# Mutating a nanobody against a DUF3024 domain-containing protein

The target is a DUF3024 domain-containing protein from Desulfuromonadia, and the binder is a nanobody.

Target sequence: MALPELVKRSVETKLQRYCEQKVPSDVPLRILYTLRGNSVTIIESRPHYCENDRWVEVPVAQFRFSPEQRLWSLYWADRNLRWHPYEGLDPDPKIETLLQEIDRDPTCIFWG

Starting nanobody, numbered sequentially from its first residue, as is the target: DVQLVESGGGSVQAGGSLRLSCAASGKSIIFFAMGWFRQAPGKEREGVAAGNFFYGKTYYADSVKGRFTVSLDNAENTVYLQMNSLKPEDTALYYCAANVYGRYNVYDPDAVDYWGQGTQVTVSS

Predicted complex (target, then binder):
Amino acid sequence: MALPELVKRSVETKLQRYCEQKVPSDVPLRILYTLRGNSVTIIESRPHYCENDRWVEVPVAQFRFSPEQRLWSLYWADRNLRWHPYEGLDPDPKIETLLQEIDRDPTCIFWG
Amino acid sequence: DVQLVESGGGSVQAGGSLRLSCAASGKSIIFFAMGWFRQAPGKEREGVAAGNFFYGKTYYADSVKGRFTVSLDNAENTVYLQMNSLKPEDTALYYCAANVYGRYNVYDPDAVDYWGQGTQVTVSS
Repeated sequence: MALPELVKRSVETKLQRYCEQKVPSDVPLRILYTLRGNSVTIIESRPHYCENDRWVEVPVAQFRFSPEQRLWSLYWADRNLRWHPYEGLDPDPKIETLLQEIDRDPTCIFWG
Repeated sequence: DVQLVESGGGSVQAGGSLRLSCAASGKSIIFFAMGWFRQAPGKEREGVAAGNFFYGKTYYADSVKGRFTVSLDNAENTVYLQMNSLKPEDTALYYCAANVYGRYNVYDPDAVDYWGQGTQVTVSS
């Protein structure tokens, strides 16, 4: 299932801004997002620590939209790359609320 | 390969201070998660402090908050643990720990990719 078009455009604008502002352009890390169906995944792309020219993508956060409830839910990835509901924030109608929470990162689970 | 070598351990009276060092070789650690664990005799290894210094995130166990500070010297590729106001219950073998992808916290030793050998800290009454 895909996001409604107006929601999709708003999401893309907000995610692009967040990802561009998260790290300086002069470091070898990039923050990216993917949009698949009703899910947005924020990804850190970095060089492999020991293999030259290999890049790795490390999942940071995932936002899942429920069309029925019209709410976004925040997920975090464990070290085995499995997604779990983030319990520090209830589902919210505004994706900005989730972006603010991951940026504040009070438990250090996203950026720490 | 990454090697971690701790130093700075020793014996100190309660209320004293020590600074532990963890020199890393092989790779620059600015983008790693780096931290410290400790293990007292008869106890499980526990997380003490950690940092993802690129994002400016540090993490401390409740028992050491306000007394211990973790920091990075990027030029020396070395992580420090400054331990102030030491108590006898801080007596333990202290280990430096690294996660090469920055997914480390003080409560998950299973996320550690590389361990140091450990350095003993003994705090007497």

Every structure and every outcome below is a structure prediction model's reading of the interface, not a laboratory measurement.

## Round 1: p.Asn52Asp with p.Tyr104Ser

When p.Asn52Asp and p.Tyr104Ser were introduced together into the reference (the best design so far, here the starting one), predicted binding to the target declined sharply. The reference stayed as it was. In CDR2, the binder's Asn52 had used its side chain to hydrogen-bond to the backbone of the target's Trp111, and it also lay against Gly112. Tyr104, in CDR3, only grazed Gly112. The model could not place the variant dependably, so its new contacts cannot be read. One mutation added a negative charge and the other removed an aromatic ring; either might have contributed, and the round does not separate them.

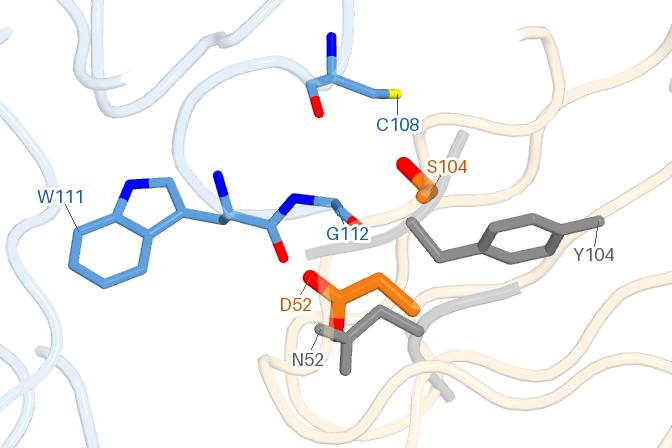
The p.Asn52Asp and p.Tyr104Ser variant laid onto the earlier design's pose, with old side chains in gray, new ones in orange and the target's Cys108, Trp111 and Gly112 in blue. Dashes in these pictures mark polar contacts in a single prediction; a bond that most other predictions lack is treated as absent in the text.

## Round 2: p.Arg103Tyr

Taken alone, the p.Arg103Tyr variant was predicted to bind the target far less tightly than the reference, which was kept. Arg103 sits in CDR3. Its side chain had rested on the target's Val58 and hydrogen-bonded to the backbone of Pro59. With tyrosine there, the model gave no trustworthy placement. A plausible reason is the loss of arginine's long, positively charged side chain, which tyrosine does not replace.

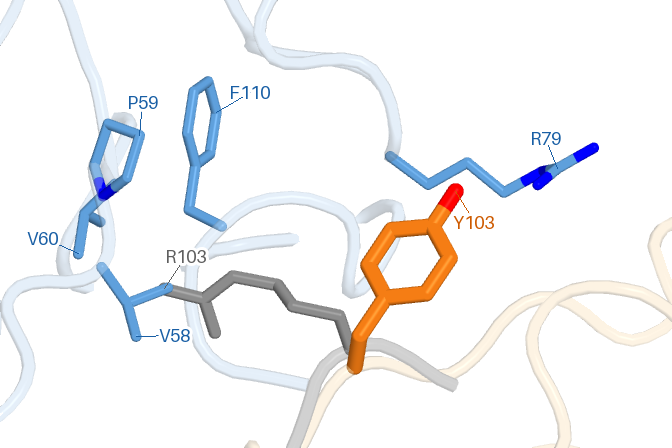
Close-up of p.Arg103Tyr with the target's Val58, Pro59, Val60, Arg79 and Phe110.

## Round 3: p.Tyr101Asn

What the p.Tyr101Asn variant did to predicted binding, relative to the reference, was improve it, and it became the new reference. Position 101 is in CDR3. The original tyrosine had leaned on the target's Val56; the asparagine lay against Val58 instead. Swapping one valine neighbor for another does not explain the gain. On polarity alone, a tyrosine might even have seemed the better match for a valine.

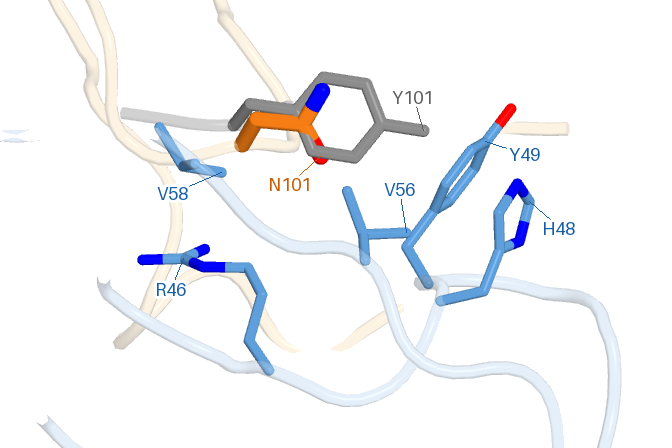
Close-up of p.Tyr101Asn with the target's Arg46, His48, Tyr49, Val56 and Val58.

## Round 4: p.Val100Thr

p.Val100Thr left the binder's predicted hold on the target much looser than the reference's, so the mutation was not carried forward. Val100, in CDR3, used its backbone to hydrogen-bond to the target's Arg46, while its side chain lay against Tyr49. Thr100 kept both contacts. The two side chains are similar in size, threonine being the more polar, and nothing in the contacts accounts for so large a drop.

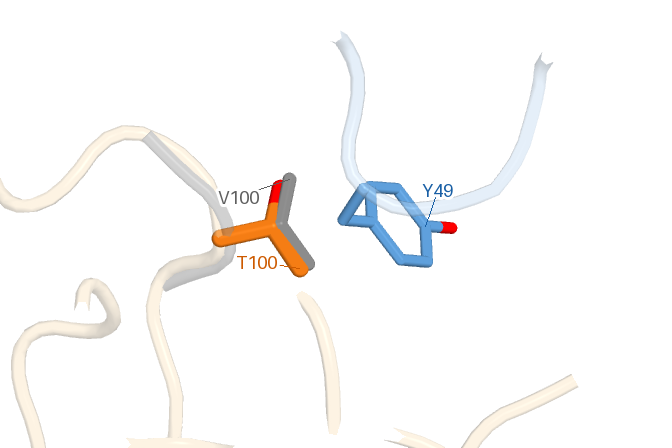
Close-up of p.Val100Thr with the target's Tyr49.

## Round 5: p.Phe54Gln with p.Tyr55Asp

For p.Phe54Gln combined with p.Tyr55Asp, the model expected binding to fall a long way, and the reference stood. Both positions are in CDR2. Phe54 had covered a greasy patch made by the target's Val23, Val27 and Leu29. Tyr55 had touched Lys22, Val23, Glu44 and Trp111, with a hydrogen bond to Glu44. No reliable pose came back for the pair. Aspartate probably suited this spot poorly, since it set a negative charge where the partner was the negatively charged Glu44, but the share of each mutation is unknown.

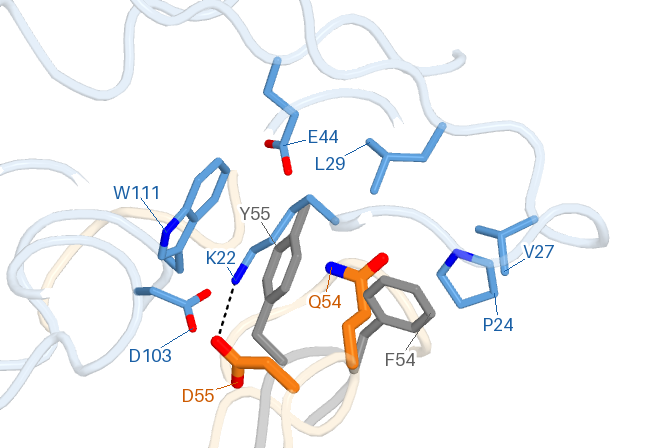
Close-up of p.Phe54Gln and p.Tyr55Asp with the target's Lys22, Pro24, Val27, Leu29, Glu44, Asp103 and Trp111.

## Round 6: p.Lys27Arg with p.Phe54Ser

Versus the reference, the variant with p.Lys27Arg and p.Phe54Ser was probably much the weaker binder by the model's estimate, and it was set aside. In CDR1, Lys27 had rested on the target's Cys50; Arg27 kept that contact and added Tyr49. In CDR2, Ser54 made only faint contact with Pro24, Val27 and Leu29. Elsewhere, Val100 lost its backbone hydrogen bond to Arg46 and Tyr114 came away from Tyr49, while Ala111 and Asp113 of the binder gained polar contacts with Arg79. Small, polar serine probably covered the greasy patch poorly, though the mutations were not tested apart.

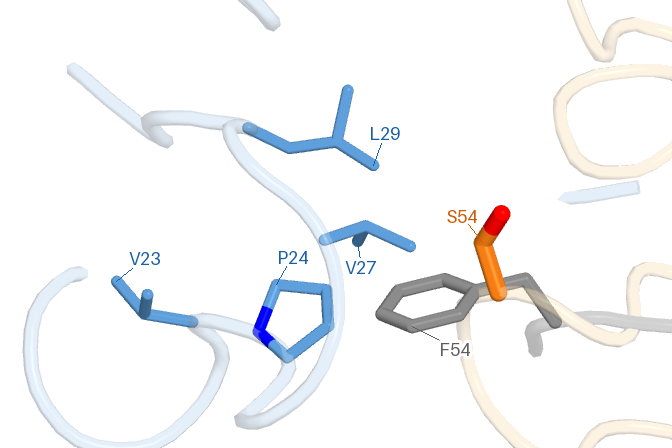
Close-up of p.Phe54Ser with the target's Val23, Pro24, Val27 and Leu29.

## Round 7: p.Phe32Tyr with p.Phe54His

When p.Phe32Tyr and p.Phe54His were introduced into the reference, predicted binding to the target declined steeply, and the reference did not change. Phe32, in CDR1, had stacked its bulk against the target's Tyr49, and Phe54 had again covered Val23, Val27 and Leu29. The variant's placement was too uncertain to interpret. Both replacements are more polar than phenylalanine, which may have suited these contacts less well; which one mattered is open.

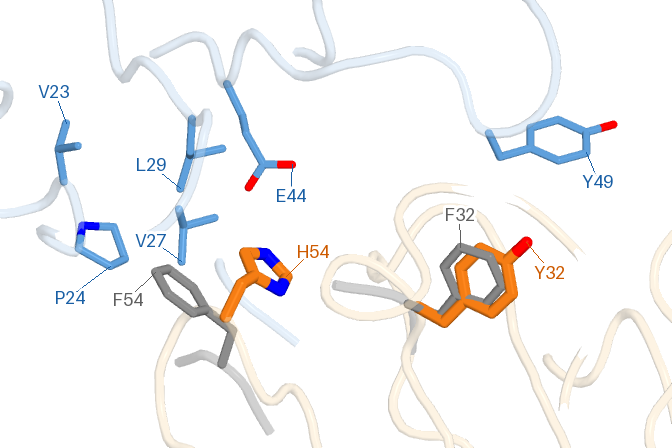
Close-up of p.Phe32Tyr and p.Phe54His with the target's Val23, Pro24, Val27, Leu29, Glu44 and Tyr49.

## Round 8: p.Phe32Trp with p.Tyr114Phe

Taken on its own, the variant joining p.Phe32Trp and p.Tyr114Phe was predicted to bind the target more tightly than the reference, and it took over that role. Trp32, in CDR1, still lay against the target's Tyr49. So did Phe114, in CDR3, although the hydrogen bond Tyr114 had made to Tyr49 was gone. Phe31 now reached Val27, Asn101 touched Arg46, and the backbones of the binder's Tyr104 and the target's Gly112 hydrogen-bonded. Keeping aromatic bulk against Tyr49 may have helped, but credit cannot be divided between the two.

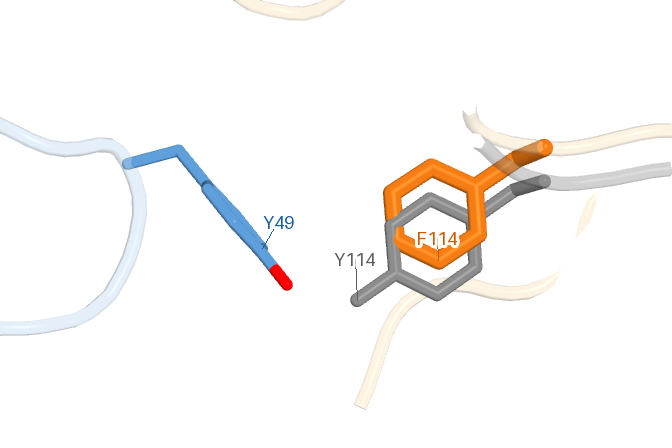
Close-up of p.Tyr114Phe with the target's Tyr49.

## Round 9: p.Lys57Ser

What the p.Lys57Ser variant did to predicted binding, relative to the reference, was essentially nothing, so it was not adopted. In CDR2, Lys57 had hydrogen-bonded to the backbone of the target's Asp103 and Arg104 and touched Asp105, Cys108, Trp111 and Gly112. Ser57 merely skimmed Cys108 and Gly112. Meanwhile the binder's Arg103 formed a salt bridge with Glu44 and met Trp111, though it also sat near the positively charged Arg46, and Tyr104 lost its backbone bond to Gly112. The new salt bridge may have offset what the shorter side chain gave up.

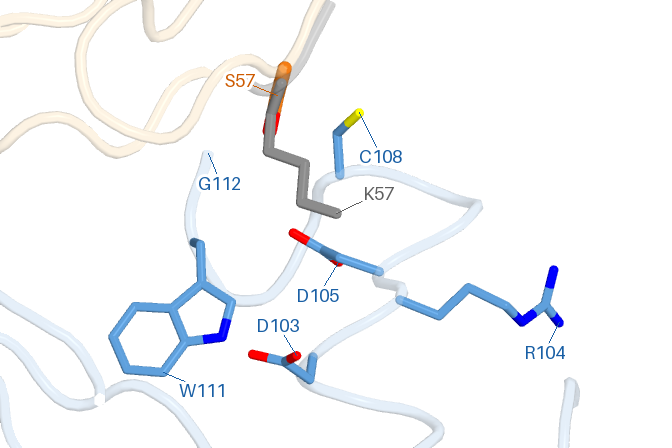
Close-up of p.Lys57Ser with the target's Asp103, Arg104, Asp105, Cys108, Trp111 and Gly112.

## Round 10: p.Asn101Leu

p.Asn101Leu left the binder's predicted hold on the target about as it was, and the reference was retained. The backbone hydrogen bond from position 101 to the target's Arg46 survived. The side chain, which had touched Arg46 and Val58, now touched Val56 and Val58. Leucine's greasy contact with two valines may simply have balanced the lost contact with Arg46.

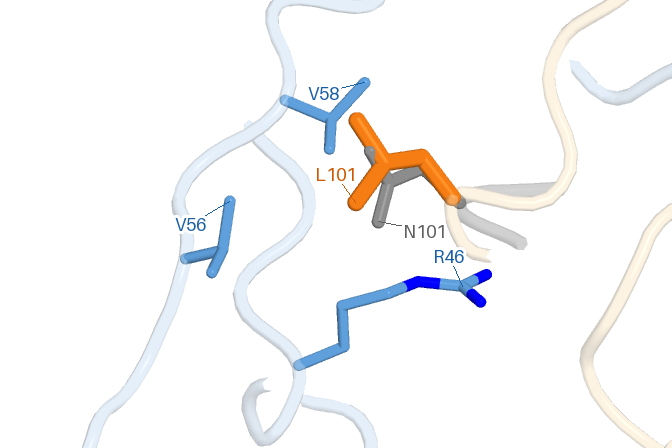
Close-up of p.Asn101Leu with the target's Arg46, Val56 and Val58.

## Round 11: p.Gly102Asp

For p.Gly102Asp, the model expected binding to hold roughly level, and the reference remained in place. Gly102, in CDR3, had only brushed the target's Arg46, Trp111 and Gly112. Asp102 made a backbone hydrogen bond to Arg46 and lay against Val58. The binder's Val2, Lys27 and Phe31 gained contacts with the target's Tyr49, Asn52 and Pro47. Against that, Asn52 of the binder left Gly112, Tyr55 left Val23, and Lys57 lost its bond to the backbone of Arg104. Gains and losses plausibly cancelled.

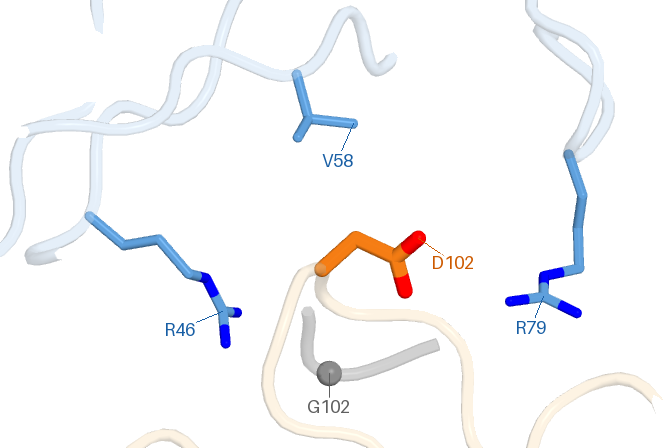
Close-up of p.Gly102Asp, the old binder laid onto the new pose, with the target's Arg46, Val58 and Arg79.

## Round 12: p.Val100Thr with p.Asn105Val

Versus the reference, the variant with p.Val100Thr and p.Asn105Val was probably the stronger binder, as the model saw it, and it became the new reference. Thr100 repeated valine's contacts with the target's Arg46 and Tyr49. Position 105, also in CDR3, had no lasting contact with the target before or after. Nearby, Tyr104 came to rest on Asp78 and Arg79, and Tyr107 hydrogen-bonded to the backbone of Thr107. Asn101 left Arg46, and Tyr104 lost its backbone bond to Gly112. The benefit may have come through these neighbors, not through the mutated side chains.

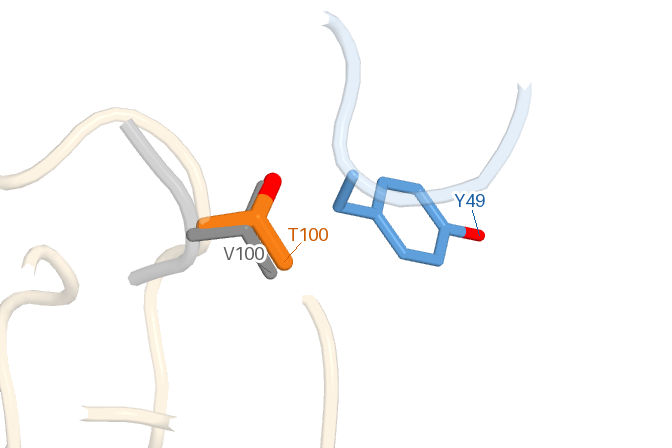
Close-up of p.Val100Thr with the target's Tyr49.

## Round 13: p.Thr100Val

When p.Thr100Val was introduced into the reference, predicted binding to the target held steady, and Thr100 was kept. Valine made the same contacts with the target's Arg46 and Tyr49. This variant retained Val105, so it suggests that Val105 accounted for most of round 12's gain. Why threonine had cost so much in round 4, in an earlier background, remains unexplained.

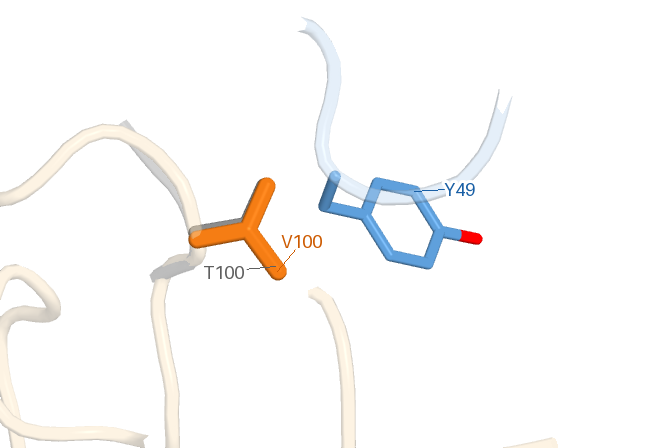
Close-up of p.Thr100Val with the target's Tyr49.

## Round 14: p.Lys57Ser

Taken alone, the p.Lys57Ser variant was predicted to bind the target more tightly than the reference, and it was carried forward. Lys57 had bonded to the backbone of the target's Asp103 and Arg104 and lain against Asp105. Ser57 hydrogen-bonded to Asp105 and touched Trp111. Tyr104 also gained Ala77 and a backbone bond with Gly112, and Tyr107 settled on Thr107. In round 9 the same mutation had found no such bond to Asp105, which may be why the background mattered.

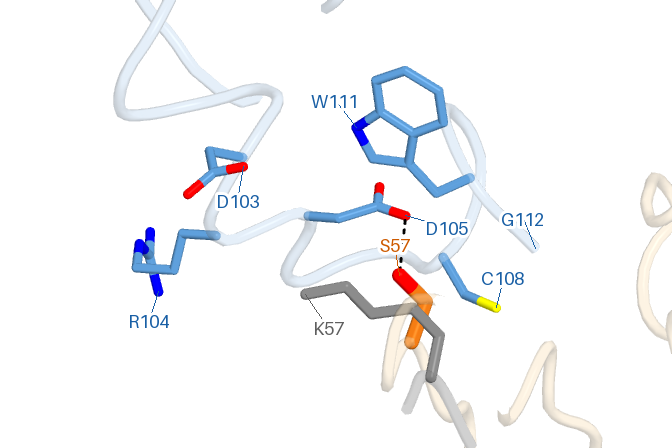
Close-up of p.Lys57Ser with the target's Asp103, Arg104, Asp105, Cys108, Trp111 and Gly112.

## Round 15: p.Tyr107Phe

What the p.Tyr107Phe variant did to predicted binding, relative to the reference, was reduce it, so tyrosine stayed. In CDR3, Tyr107 had hydrogen-bonded to the backbone of the target's Thr107 and rested on Thr107 and Ile109. Phe107 held no lasting contact. The binder's Arg103 also lost its contacts with Phe110, though it gained Val58. Phenylalanine lacks tyrosine's hydroxyl, which probably explains the missing hydrogen bond.

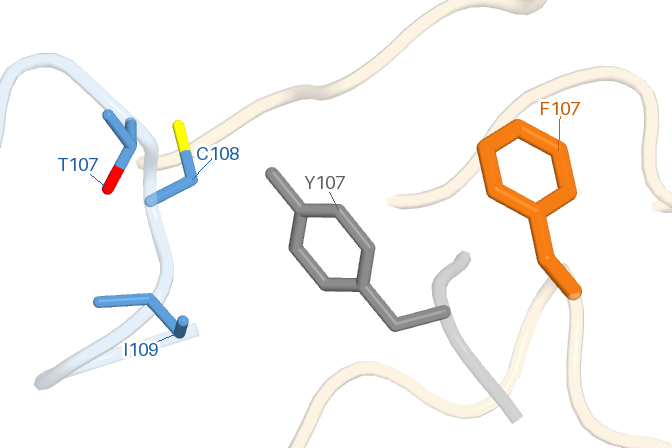
Close-up of p.Tyr107Phe with the target's Thr107, Cys108 and Ile109.

## Round 16: p.Arg103Gly

p.Arg103Gly left the binder's predicted hold on the target far looser than the reference's, and it was rejected. Arg103 had by now hydrogen-bonded to the backbone of the target's Pro59, Ile109 and Phe110, and lain against Phe110 and Trp111. Gly103 just skimmed Trp111 and Gly112, and Tyr104 lost its contacts with Ala77. Glycine has no side chain with which to replace arginine's bonds.

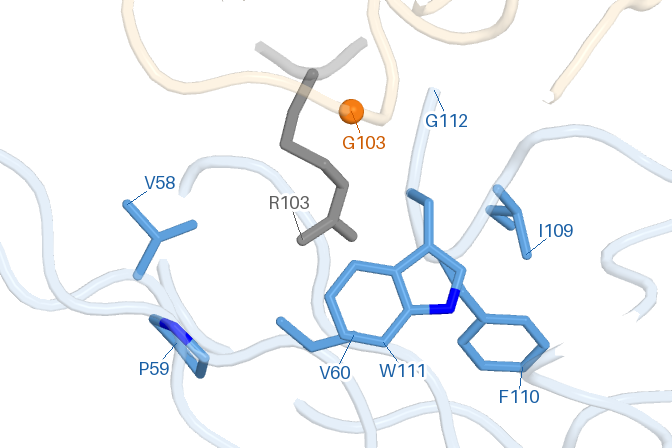
Close-up of p.Arg103Gly with the target's Val58, Pro59, Val60, Ile109, Phe110, Trp111 and Gly112.

## The final design

The round 14 variant finished as the overall best, with predicted binding far better than the starting design's. It carries p.Phe32Trp, p.Lys57Ser, p.Val100Thr, p.Tyr101Asn, p.Asn105Val and p.Tyr114Phe.

Final nanobody: DVQLVESGGGSVQAGGSLRLSCAASGKSIIFWAMGWFRQAPGKEREGVAAGNFFYGSTYYADSVKGRFTVSLDNAENTVYLQMNSLKPEDTALYYCAANTNGRYVVYDPDAVDFWGQGTQVTVSS

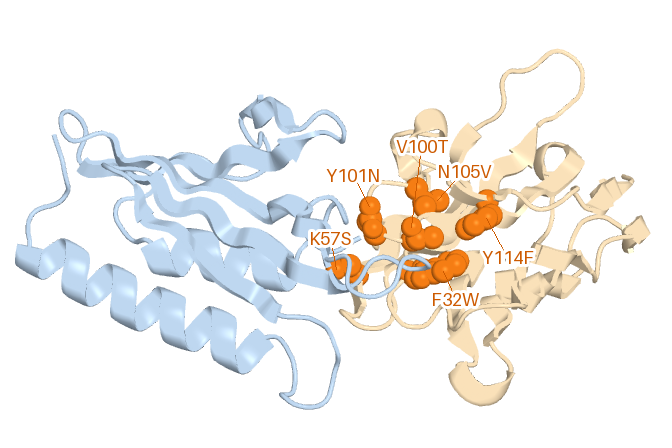
The whole final complex, with the target in pale blue, the binder in pale orange and the side chains that differ from the start as orange spheres.

## What this target wants from a binder

The predictions favor arginine at 103 most clearly: tyrosine and glycine each cost a great deal there, and the long, charged side chain reached the target's backbone at several points. They also favor tyrosine at 107, where losing the hydroxyl was harmful.

In CDR2, they favor phenylalanine at 54 over Val23, Val27 and Leu29, and tyrosine at 55 beside Glu44. Glutamine, serine and histidine at 54 all came with large losses, but always alongside a second mutation, so that lesson is likely, not proven. An acid at 55 is best avoided for the same qualified reason. Serine at 57 helped only in the later background.

Against Tyr49, aromatic side chains at 32 and 114 look suitable, with tryptophan and phenylalanine favored as a pair. Position 101 did better with asparagine than tyrosine, and leucine served about equally well. Position 100 accepted valine or threonine once Val105 was present, and 105 itself seemed to help without touching the target. Asp108 and Asp110 formed salt bridges with Arg79 in the final model; neither was ever mutated, so keeping them is a sensible default, not a tested rule.